The target is the flagellar assembly factor FliW from Kineosporia.

Target sequence: MHPALLTNSNSGTARTDVPEINFVRPIPGFSDLRHFALARIDDRESLISELRSLERPDVRFVVTTPAIFFSDYVVELDDEDCEQLGLESAADALILTVLTPGEDAKTTTANLLAPMVINAKNRAAAQVILTGSDWPVRAPLG

Starting minibinder: MSEEYHLVIKYSPNSSSVIELEKKKNGKLIIQSFEVPEEILEKIEKILGRKIKKTKRPQIHYIKVSKEIFEEIKKELEEYQKKIKKLQ

Computed backbone of the complex, before any changes:
Amino acid sequence: MHPALLTNSNSGTARTDVPEINFVRPIPGFSDLRHFALARIDDRESLISELRSLERPDVRFVVTTPAIFFSDYVVELDDEDCEQLGLESAADALILTVLTPGEDAKTTTANLLAPMVINAKNRAAAQVILTGSDWPVRAPLG
Amino acid sequence: MSEEYHLVIKYSPNSSSVIELEKKKNGKLIIQSFEVPEEILEKIEKILGRKIKKTKRPQIHYIKVSKEIFEEIKKELEEYQKKIKKLQ
């Protein structure tokens, strides 16, 4: 599932029916935020999206599909995560990693330790910490 | 205790597709994702023994596979990944 499959963005058109993404548990550091909108940052073939809080619009996460940059990345979701998300298969899972923008592409990093996982069917989401893995919090894109 | 293995093909008609290897065990999902060109998708179809239906719209195929087929597909995808890494 690509991030574009969850957004209704058209060239230059804002839509009031953009699907709402609902976090089933607090995001670490943002305990009061549960409702987000996911939209492409660029109208071209951009693989970078913004996950923006509907409760506090100045809070937003720049996210990407990690398979584009980290093709050997493996996500393990335990039974509690799957239950909370209502997630029964990878077919319904959208896995996004949060980017920390640097001064250029070489200094931009992705948080591979704690991906955002979204159930594309029901729009439930969580930030899942891959406990016990060696995935870095700041993996360089370049 | 039993493990289930699935292949997910997230087909994109005018760009690279995403192939996901899914292992299910005791309510846990283990997911490894690969972005692949059409040439590699065709190799995966040969291993799978069937062609997916391809249209002009994105499609998702969820296919239960044996452990043996899963491991063969994984090997092919990892070999592809190593080859493109060498070209970079």
């Amino acid at each position: 599932m690509h991030p574009a499959l969850l957004t209704n963005s058209n060239s230059g058109t804002a839509r009031t029916d953009v699907p709402e993404i609902n976090f089933v548990r607090p995001i670490p550091g943002f305990s009061d935020l549960r409702h987000f909108a996911l939209a492409r940052i660029d109208d071209r073939e951009s693989l970078i999206s913004e996950l923006r809080s509907l409760e506090r619009p100045d809070v937003r996460f720049v996210v990407t599909t990690p398979a584009i940059f980290f093709s050997d990345y493996v996500v393990e979701l335990d039974d509690e995560d799957c239950e909370q998300l209502g997630l029964e298969s990878a077919a319904d899972a959208l896995i996004l990693t949060v980017l920390t923008p640097g001064e250029d592409a070489k200094t931009t990093t992705a948080n591979l330790l704690a991906p955002m996982v979204i159930n594309a069917k029901n729009r439930a989401a969580a930030q899942v910490i891959l406990t016990g893995s060696d995935w870095p919090v700041r993996a360089p894109l370049g | 205790m039993s493990e289930e293995y699935h292949l997910v093909i997230k087909y994109s008609p005018n760009s690279s597709s995403v192939i996901e290897l899914e292992k299910k065990k005791n309510g846990k999902l283990i997911i490894q994702s690969f972005e692949v060109p059409e040439e590699i998708l065709e190799k995966i179809e040969k291993i799978l023994g069937r062609k997916i239906k391809k249209t002009k719209r994105p499609q998702i195929h969820y296919i239960k596979v044996s452990k043996e087929i899963f491991e063969e597909i994984k090997k092919e995808l990892e070999e592809y990944q190593k080859k493109i890494k060498k070209l970079q």

Every structure and every effect on binding described here is predicted by computation, not measured.

## Mutant 1: E20S and I60A

This pair of binder substitutions ranks level with the starting design. E20, on strand 2, and I60, on strand 4, only graze target A90 and A91, respectively. The mutant docks differently, with S20 free of steady contact and A60 making a backbone hydrogen bond to target V75. The new arrangement brings no predicted advantage, so the starting design remains the current lead.

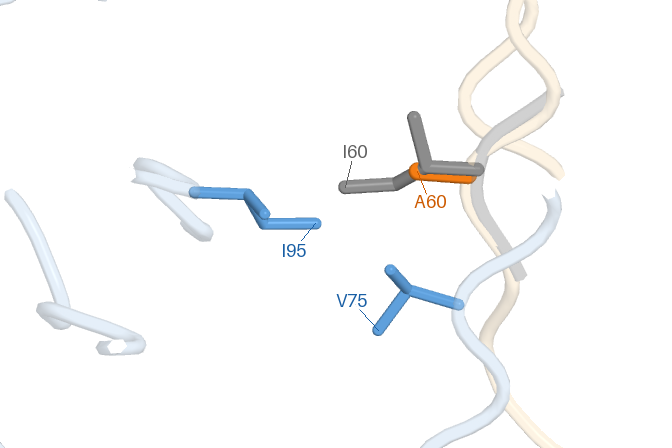
I60A near target V75 and I95, with the old binder overlaid on the new pose and the old side chain in gray, the new in orange and target residues in blue. Each close-up shows one of several predicted models, with close polar atoms joined by dashes; some don't hold up in repeat predictions, and the text doesn't count them.

## Mutant 2: K10T and N26L

These substitutions are predicted to impair binding severely. Binder K10, on strand 1, hydrogen-bonds to the backbone of target A93, while N26, in a loop, just brushes target D79. The mutant cannot be placed reliably on the target. Threonine is probably too short to stand in for lysine, though N26L may contribute.

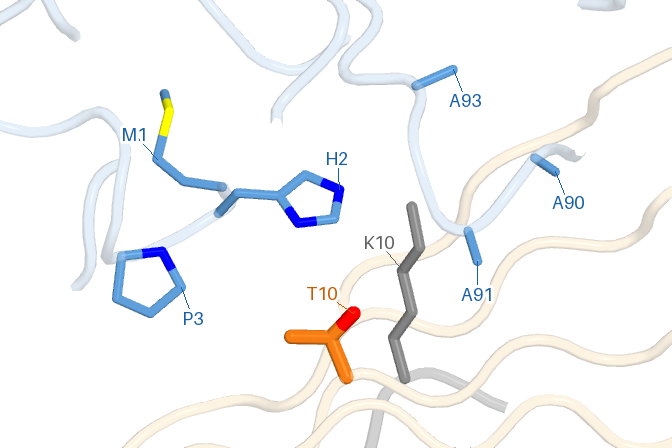
K10T with target M1, H2, A90, A91 and A93.

## Mutant 3: K10E and Y62L

Predicted affinity is far lower, and the docking is again uncertain. Glutamate cannot donate the hydrogen bond that binder K10 gives to the target backbone. On strand 4, leucine replaces the Y62 ring that rests against target S89 and A91. Either change could be responsible, and the current lead stays.

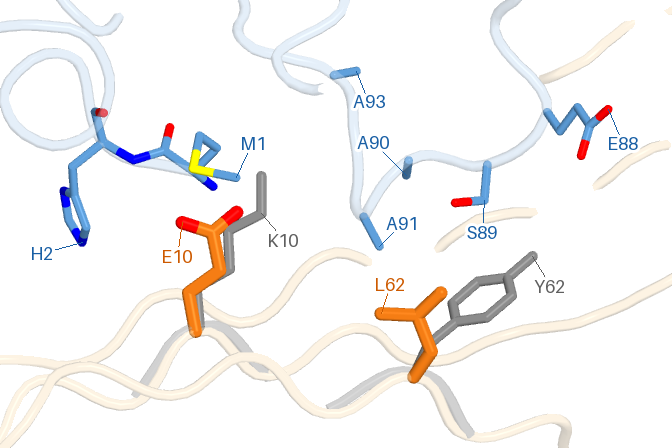
K10E and Y62L overlaid on the earlier pose, near target S89, A90, A91 and A93.

## Mutant 4: Q32R and S33Q

The mutant ranks far higher and becomes the current lead. Both positions lie on binder strand 3, which pairs with the target strand containing V75 and L77. Q32 simply lies against target V74. Arginine keeps that contact and adds a salt bridge to target D72 and a hydrogen bond to the backbone of S71. Next door, S33 only skims target A67, S71 and Y73, whereas Q33 settles against A67.

Arginine suits this acidic loop, since its long stem can cover the valine while its charged tip reaches the oxygens beyond. That is the likelier source of the gain, although the substitutions are not tested separately.

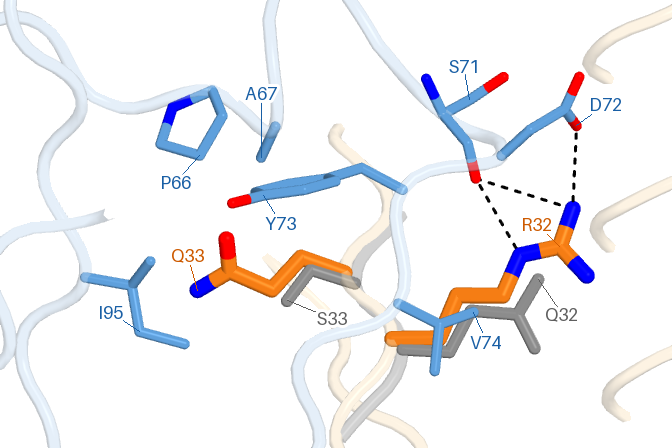
Q32R and S33Q with target A67, S71, D72, Y73 and V74.

## Mutant 5: V8L and K10R

Predicted affinity falls sharply with these strand 1 substitutions. In the current lead, binder V8 sits against target A90 and A91, and K10 touches A91 while hydrogen-bonding to the backbones of A90 and A93. The mutant shifts pose, and L8 has no lasting contact. R10 lies against target M1, A90 and A91 and keeps the bond to A93, but not to A90. Preserving the charge is not enough here, perhaps because the larger side chains fit this patch poorly.

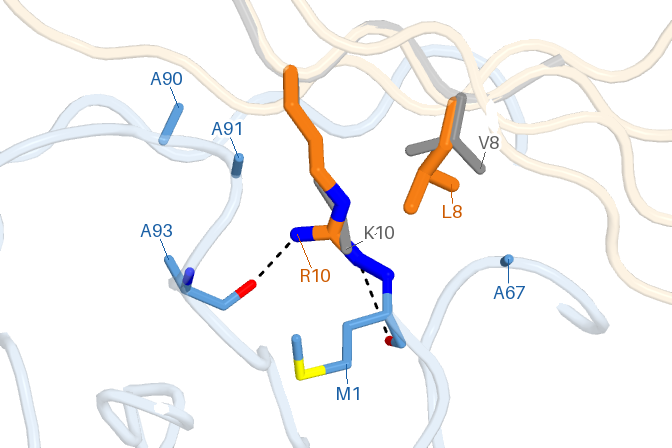
V8L and K10R near target M1, A90, A91 and A93, with the old binder overlaid on the new pose.

## Mutant 6: E20D and L29A

This mutant ranks lower than the current lead. Binder L29, on strand 3, makes a backbone hydrogen bond with target L77 and nestles against C82 and S89. In the mutant's altered pose, A29 touches target L47 instead, and D20 loses the faint contacts E20 had with target A90, A91 and A93. Alanine can make the same backbone bond in principle, so the leucine side chain may help hold the strand in register.

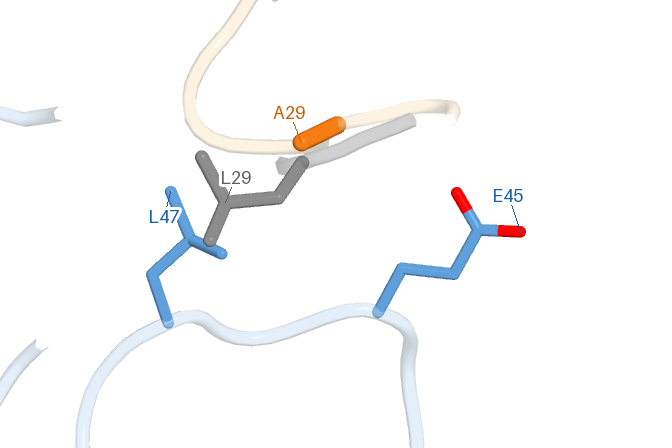
L29A near target E45 and L47, with the old binder overlaid on the new pose.

## Mutant 7: I31L and R32Q

Together these are predicted to impair binding. Binder I31 pairs through its backbone with target V75 and presses its side chain against A90 and I95. The binder now docks differently, with L31 meeting target H2. Restoring glutamine at position 32 gives up the arginine's hold on target S71, D72 and V74. Isoleucine's β-branched shape favors a strand and may matter, but losing the arginine could explain the drop alone.

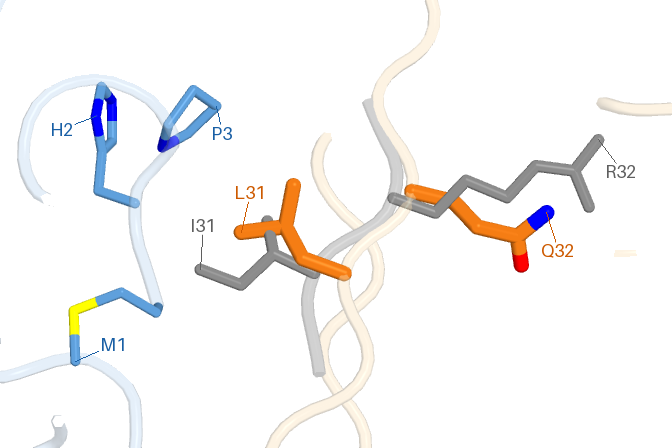
I31L and R32Q near target M1, H2 and P3, with the old binder overlaid on the new pose.

## Mutant 8: K10H and E35A

The pair ranks far lower, and the pose changes. Binder H10 touches target A90 and A91 and hydrogen-bonds to the A90 backbone, but misses the bond lysine makes to A93. On strand 3, A35 loses the marginal contact E35 had with target A67 and I68. Histidine's shorter, stiffer side chain is a plausible culprit, since it has less freedom to bridge backbone oxygens.

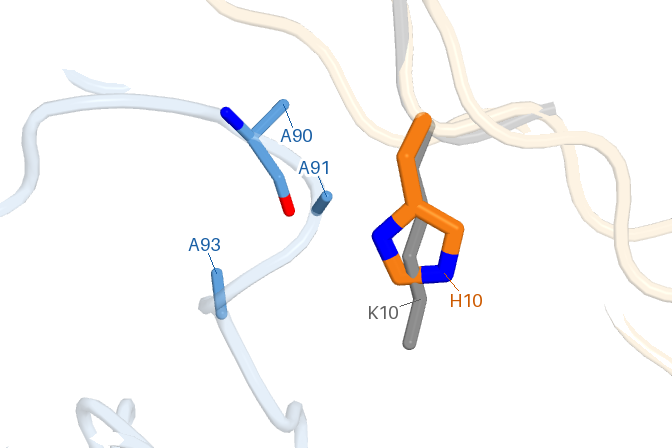
K10H near target A90, A91 and A93, with the old binder overlaid on the new pose.

## Mutant 9: N26K and R32K

Predicted affinity is much lower. Binder K32 still lies along target D72 and V74, but forms neither the salt bridge nor the hydrogen bond to S71. K26 loses the slight touch N26 had on target D79. Nearby, binder K28 leaves target D78, while L29 gains contact with target L77. The missing polar bonds suggest that position 32 benefits from arginine's broad guanidinium group as well as its charge, though N26K may share the blame.

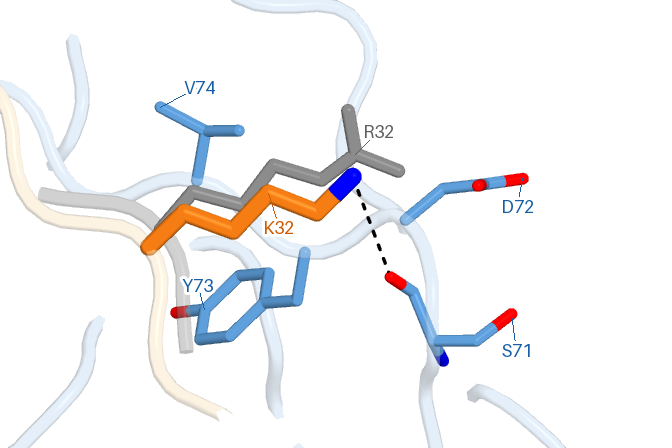
R32K with target S71, D72, Y73 and V74.

## Mutant 10: I31A and Y62W

These substitutions rank below the current lead. Binder A31 retains none of the isoleucine's contacts with target V75, A90 and I95. In a different pose, W62 abandons target S89 and A91 to lie against P66, A67, Y73, V75 and I95, with a backbone hydrogen bond to Y73. That broad contact apparently does not make up for losing the original strand pairing.

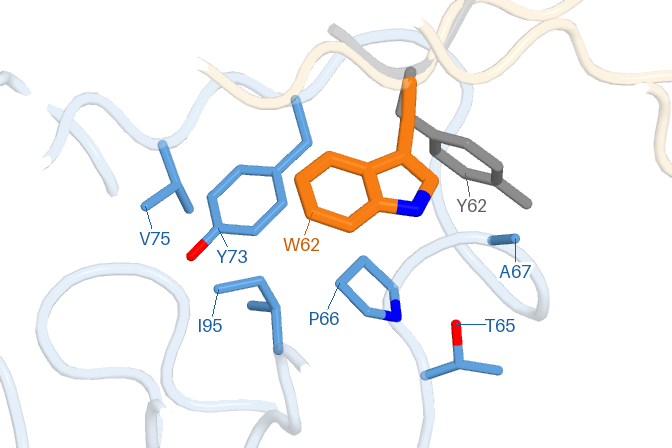
Y62W near target P66, A67, Y73, V75 and I95, with the old binder overlaid on the new pose.

## Mutant 11: K10W and R32K

This combination is predicted to impair binding heavily. Binder W10 covers target A90 and A91 and hydrogen-bonds to the A93 backbone, but the bond to A90 is gone. The pose shifts, and K32 makes no stable contact. R32K has already appeared in a mutant that ranks far lower, so the tryptophan's own cost is unclear.

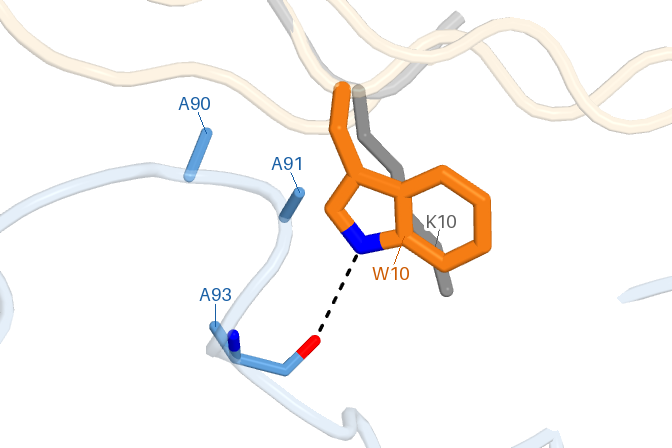
K10W near target A90, A91 and A93, with the old binder overlaid on the new pose.

## Mutant 12: E22R and E35D

The mutant ranks far lower. Binder E22, on strand 2, rests against target A90 and hydrogen-bonds to its backbone. In the changed pose, R22 instead bonds to target T65 and touches A67, while D35 loses the glancing contact with A67 and I68. A carboxylate can accept a hydrogen bond from a backbone amide and arginine cannot, which may explain the move.

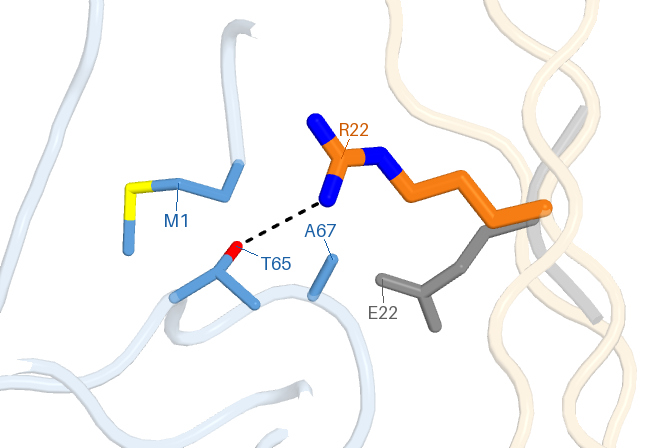
E22R near target M1, T65 and A67, with the old binder overlaid on the new pose.

## Mutant 13: E20Y and Q81I

Here predicted affinity drops steeply. Binder Y20 makes firmer contact with target A90 than glutamate did. On helix 2, I81 still touches target S71 but cannot make the glutamine's hydrogen bond. Binder L29 gains contact with target L77, yet K10 loses its hold on target A90 and A91, and R32 loses its bond to S71. The tyrosine may crowd the lysine, while the isoleucine may unsettle the polar contacts around S71.

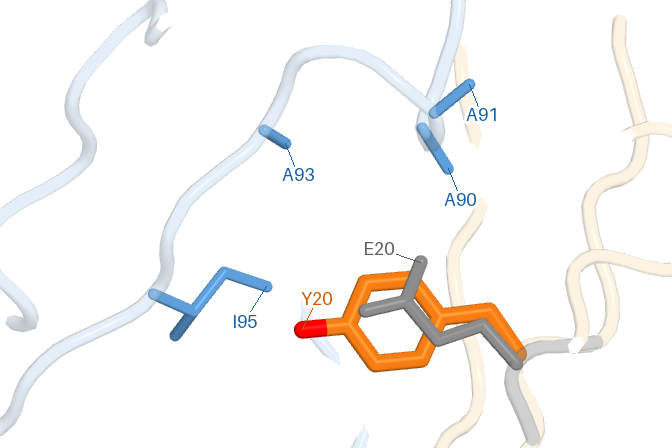
E20Y with target A90, A91, A93 and I95.

## Mutant 14: S15E and E35F

This mutant ranks higher and takes over as the current lead. Binder S15, in a loop, has no steady contact, and glutamate there comes near target E45, a like charge. F35 makes no consistent contact either, where E35 grazed target A67 and I68. Binder L29 gains target L77, while binder K28 and Q33 lose target D78 and A67, respectively. These contacts do not explain the improvement.

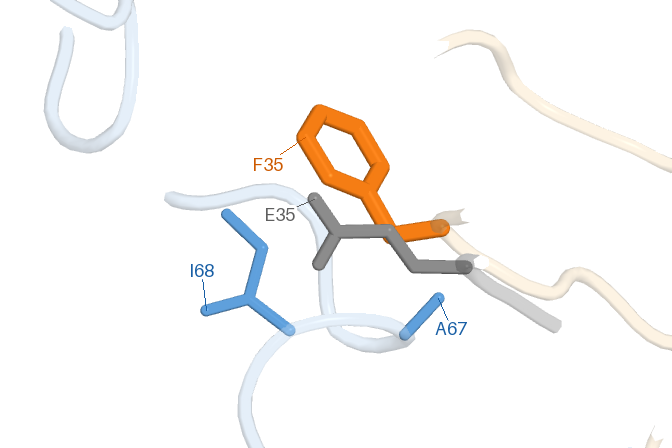
E35F with target A67 and I68.

## Mutant 15: S16E and Y62R

The pair is predicted to improve binding and is carried forward as the current lead. Binder position 16, in a loop, makes no steady contact before or after. R62 keeps the tyrosine's contact with target S89 but not A91. Binder E20 now rests against target A90, while V8 leaves A90 and K28 loses its contact and salt bridge with target E76. Arginine may suit the acidic surroundings, which include target E88, but no salt bridge appears and the cause of the gain is uncertain.

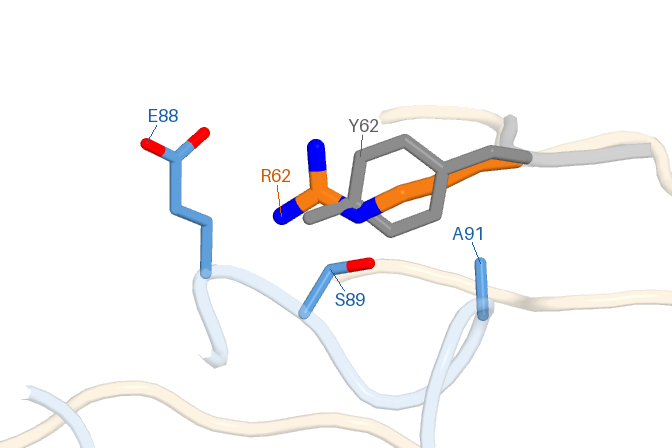
Y62R with target E88, S89 and A91.

## Mutant 16: E22V and F35Y

Predicted affinity is far lower, so neither substitution is kept. Binder V22 still touches target A90, but loses the backbone hydrogen bond and the contact with S89. In the current lead, F35 has settled against target H2, T65, A67 and I68, whereas Y35 keeps only A67 and I68. Binder K10 trades its hold on target A90 and A91 for contacts with L5 and L94. Binder E20 also leaves A90 as L29 reaches it. As with E22R, losing the hydrogen-bond acceptor is a plausible cause, though the tyrosine hydroxyl may also interfere.

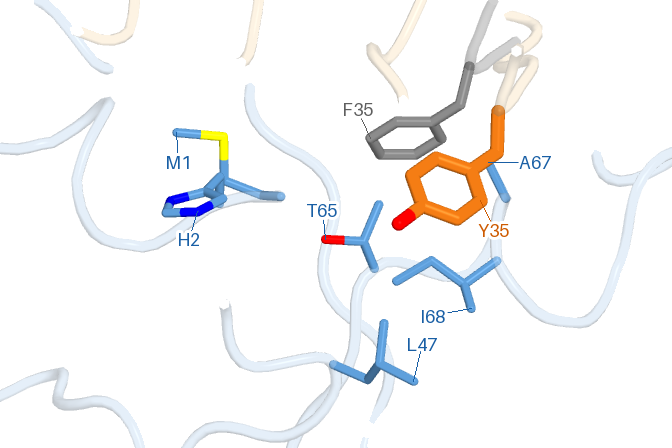
F35Y with target H2, T65, A67 and I68.

## The design and its target

The best design is mutant 15, which carries S15E, S16E, Q32R, S33Q, E35F and Y62R. It ranks far higher than the start, and its interface is predicted with confidence.

Final sequence: MSEEYHLVIKYSPNEESVIELEKKKNGKLIIRQFFVPEEILEKIEKILGRKIKKTKRPQIHRIKVSKEIFEEIKKELEEYQKKIKKLQ

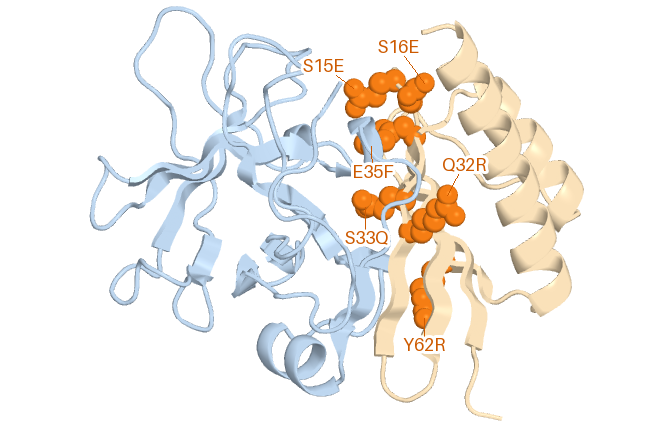
The final complex, with the target in pale blue, the binder in pale orange and side chains that differ from the start as orange spheres.

Because the substitutions come in pairs, the preferences at single positions are inferences. The predictions favor a binder whose strand 3 pairs with target V75 and L77, extended by a backbone bond from binder G27 to target D79. Hydrophobic side chains appear to secure this pairing, with binder L29 against target L77, C82 and S89, and binder I31 against target A90 and I95.

Around that core, the predictions favor specific polar partners. Binder K10 and E22 hydrogen-bond to the target backbone around A90 and A93, and binder R32 engages target S71, D72 and V74. Binder V8 against target A91 and Q81 against target S71 are also worth keeping. Phenylalanine at binder position 35, over target A67 and I68, and arginine at 62, beside target S89, belong to the best design, though their roles are less certain.

The changes to avoid are shrinking binder L29 or I31 and replacing K10, E22 or R32. Even conservative exchanges, such as lysine for arginine or leucine for isoleucine, appear only in mutants that rank lower, and no mutant that moves the binder into a different pose ranks higher.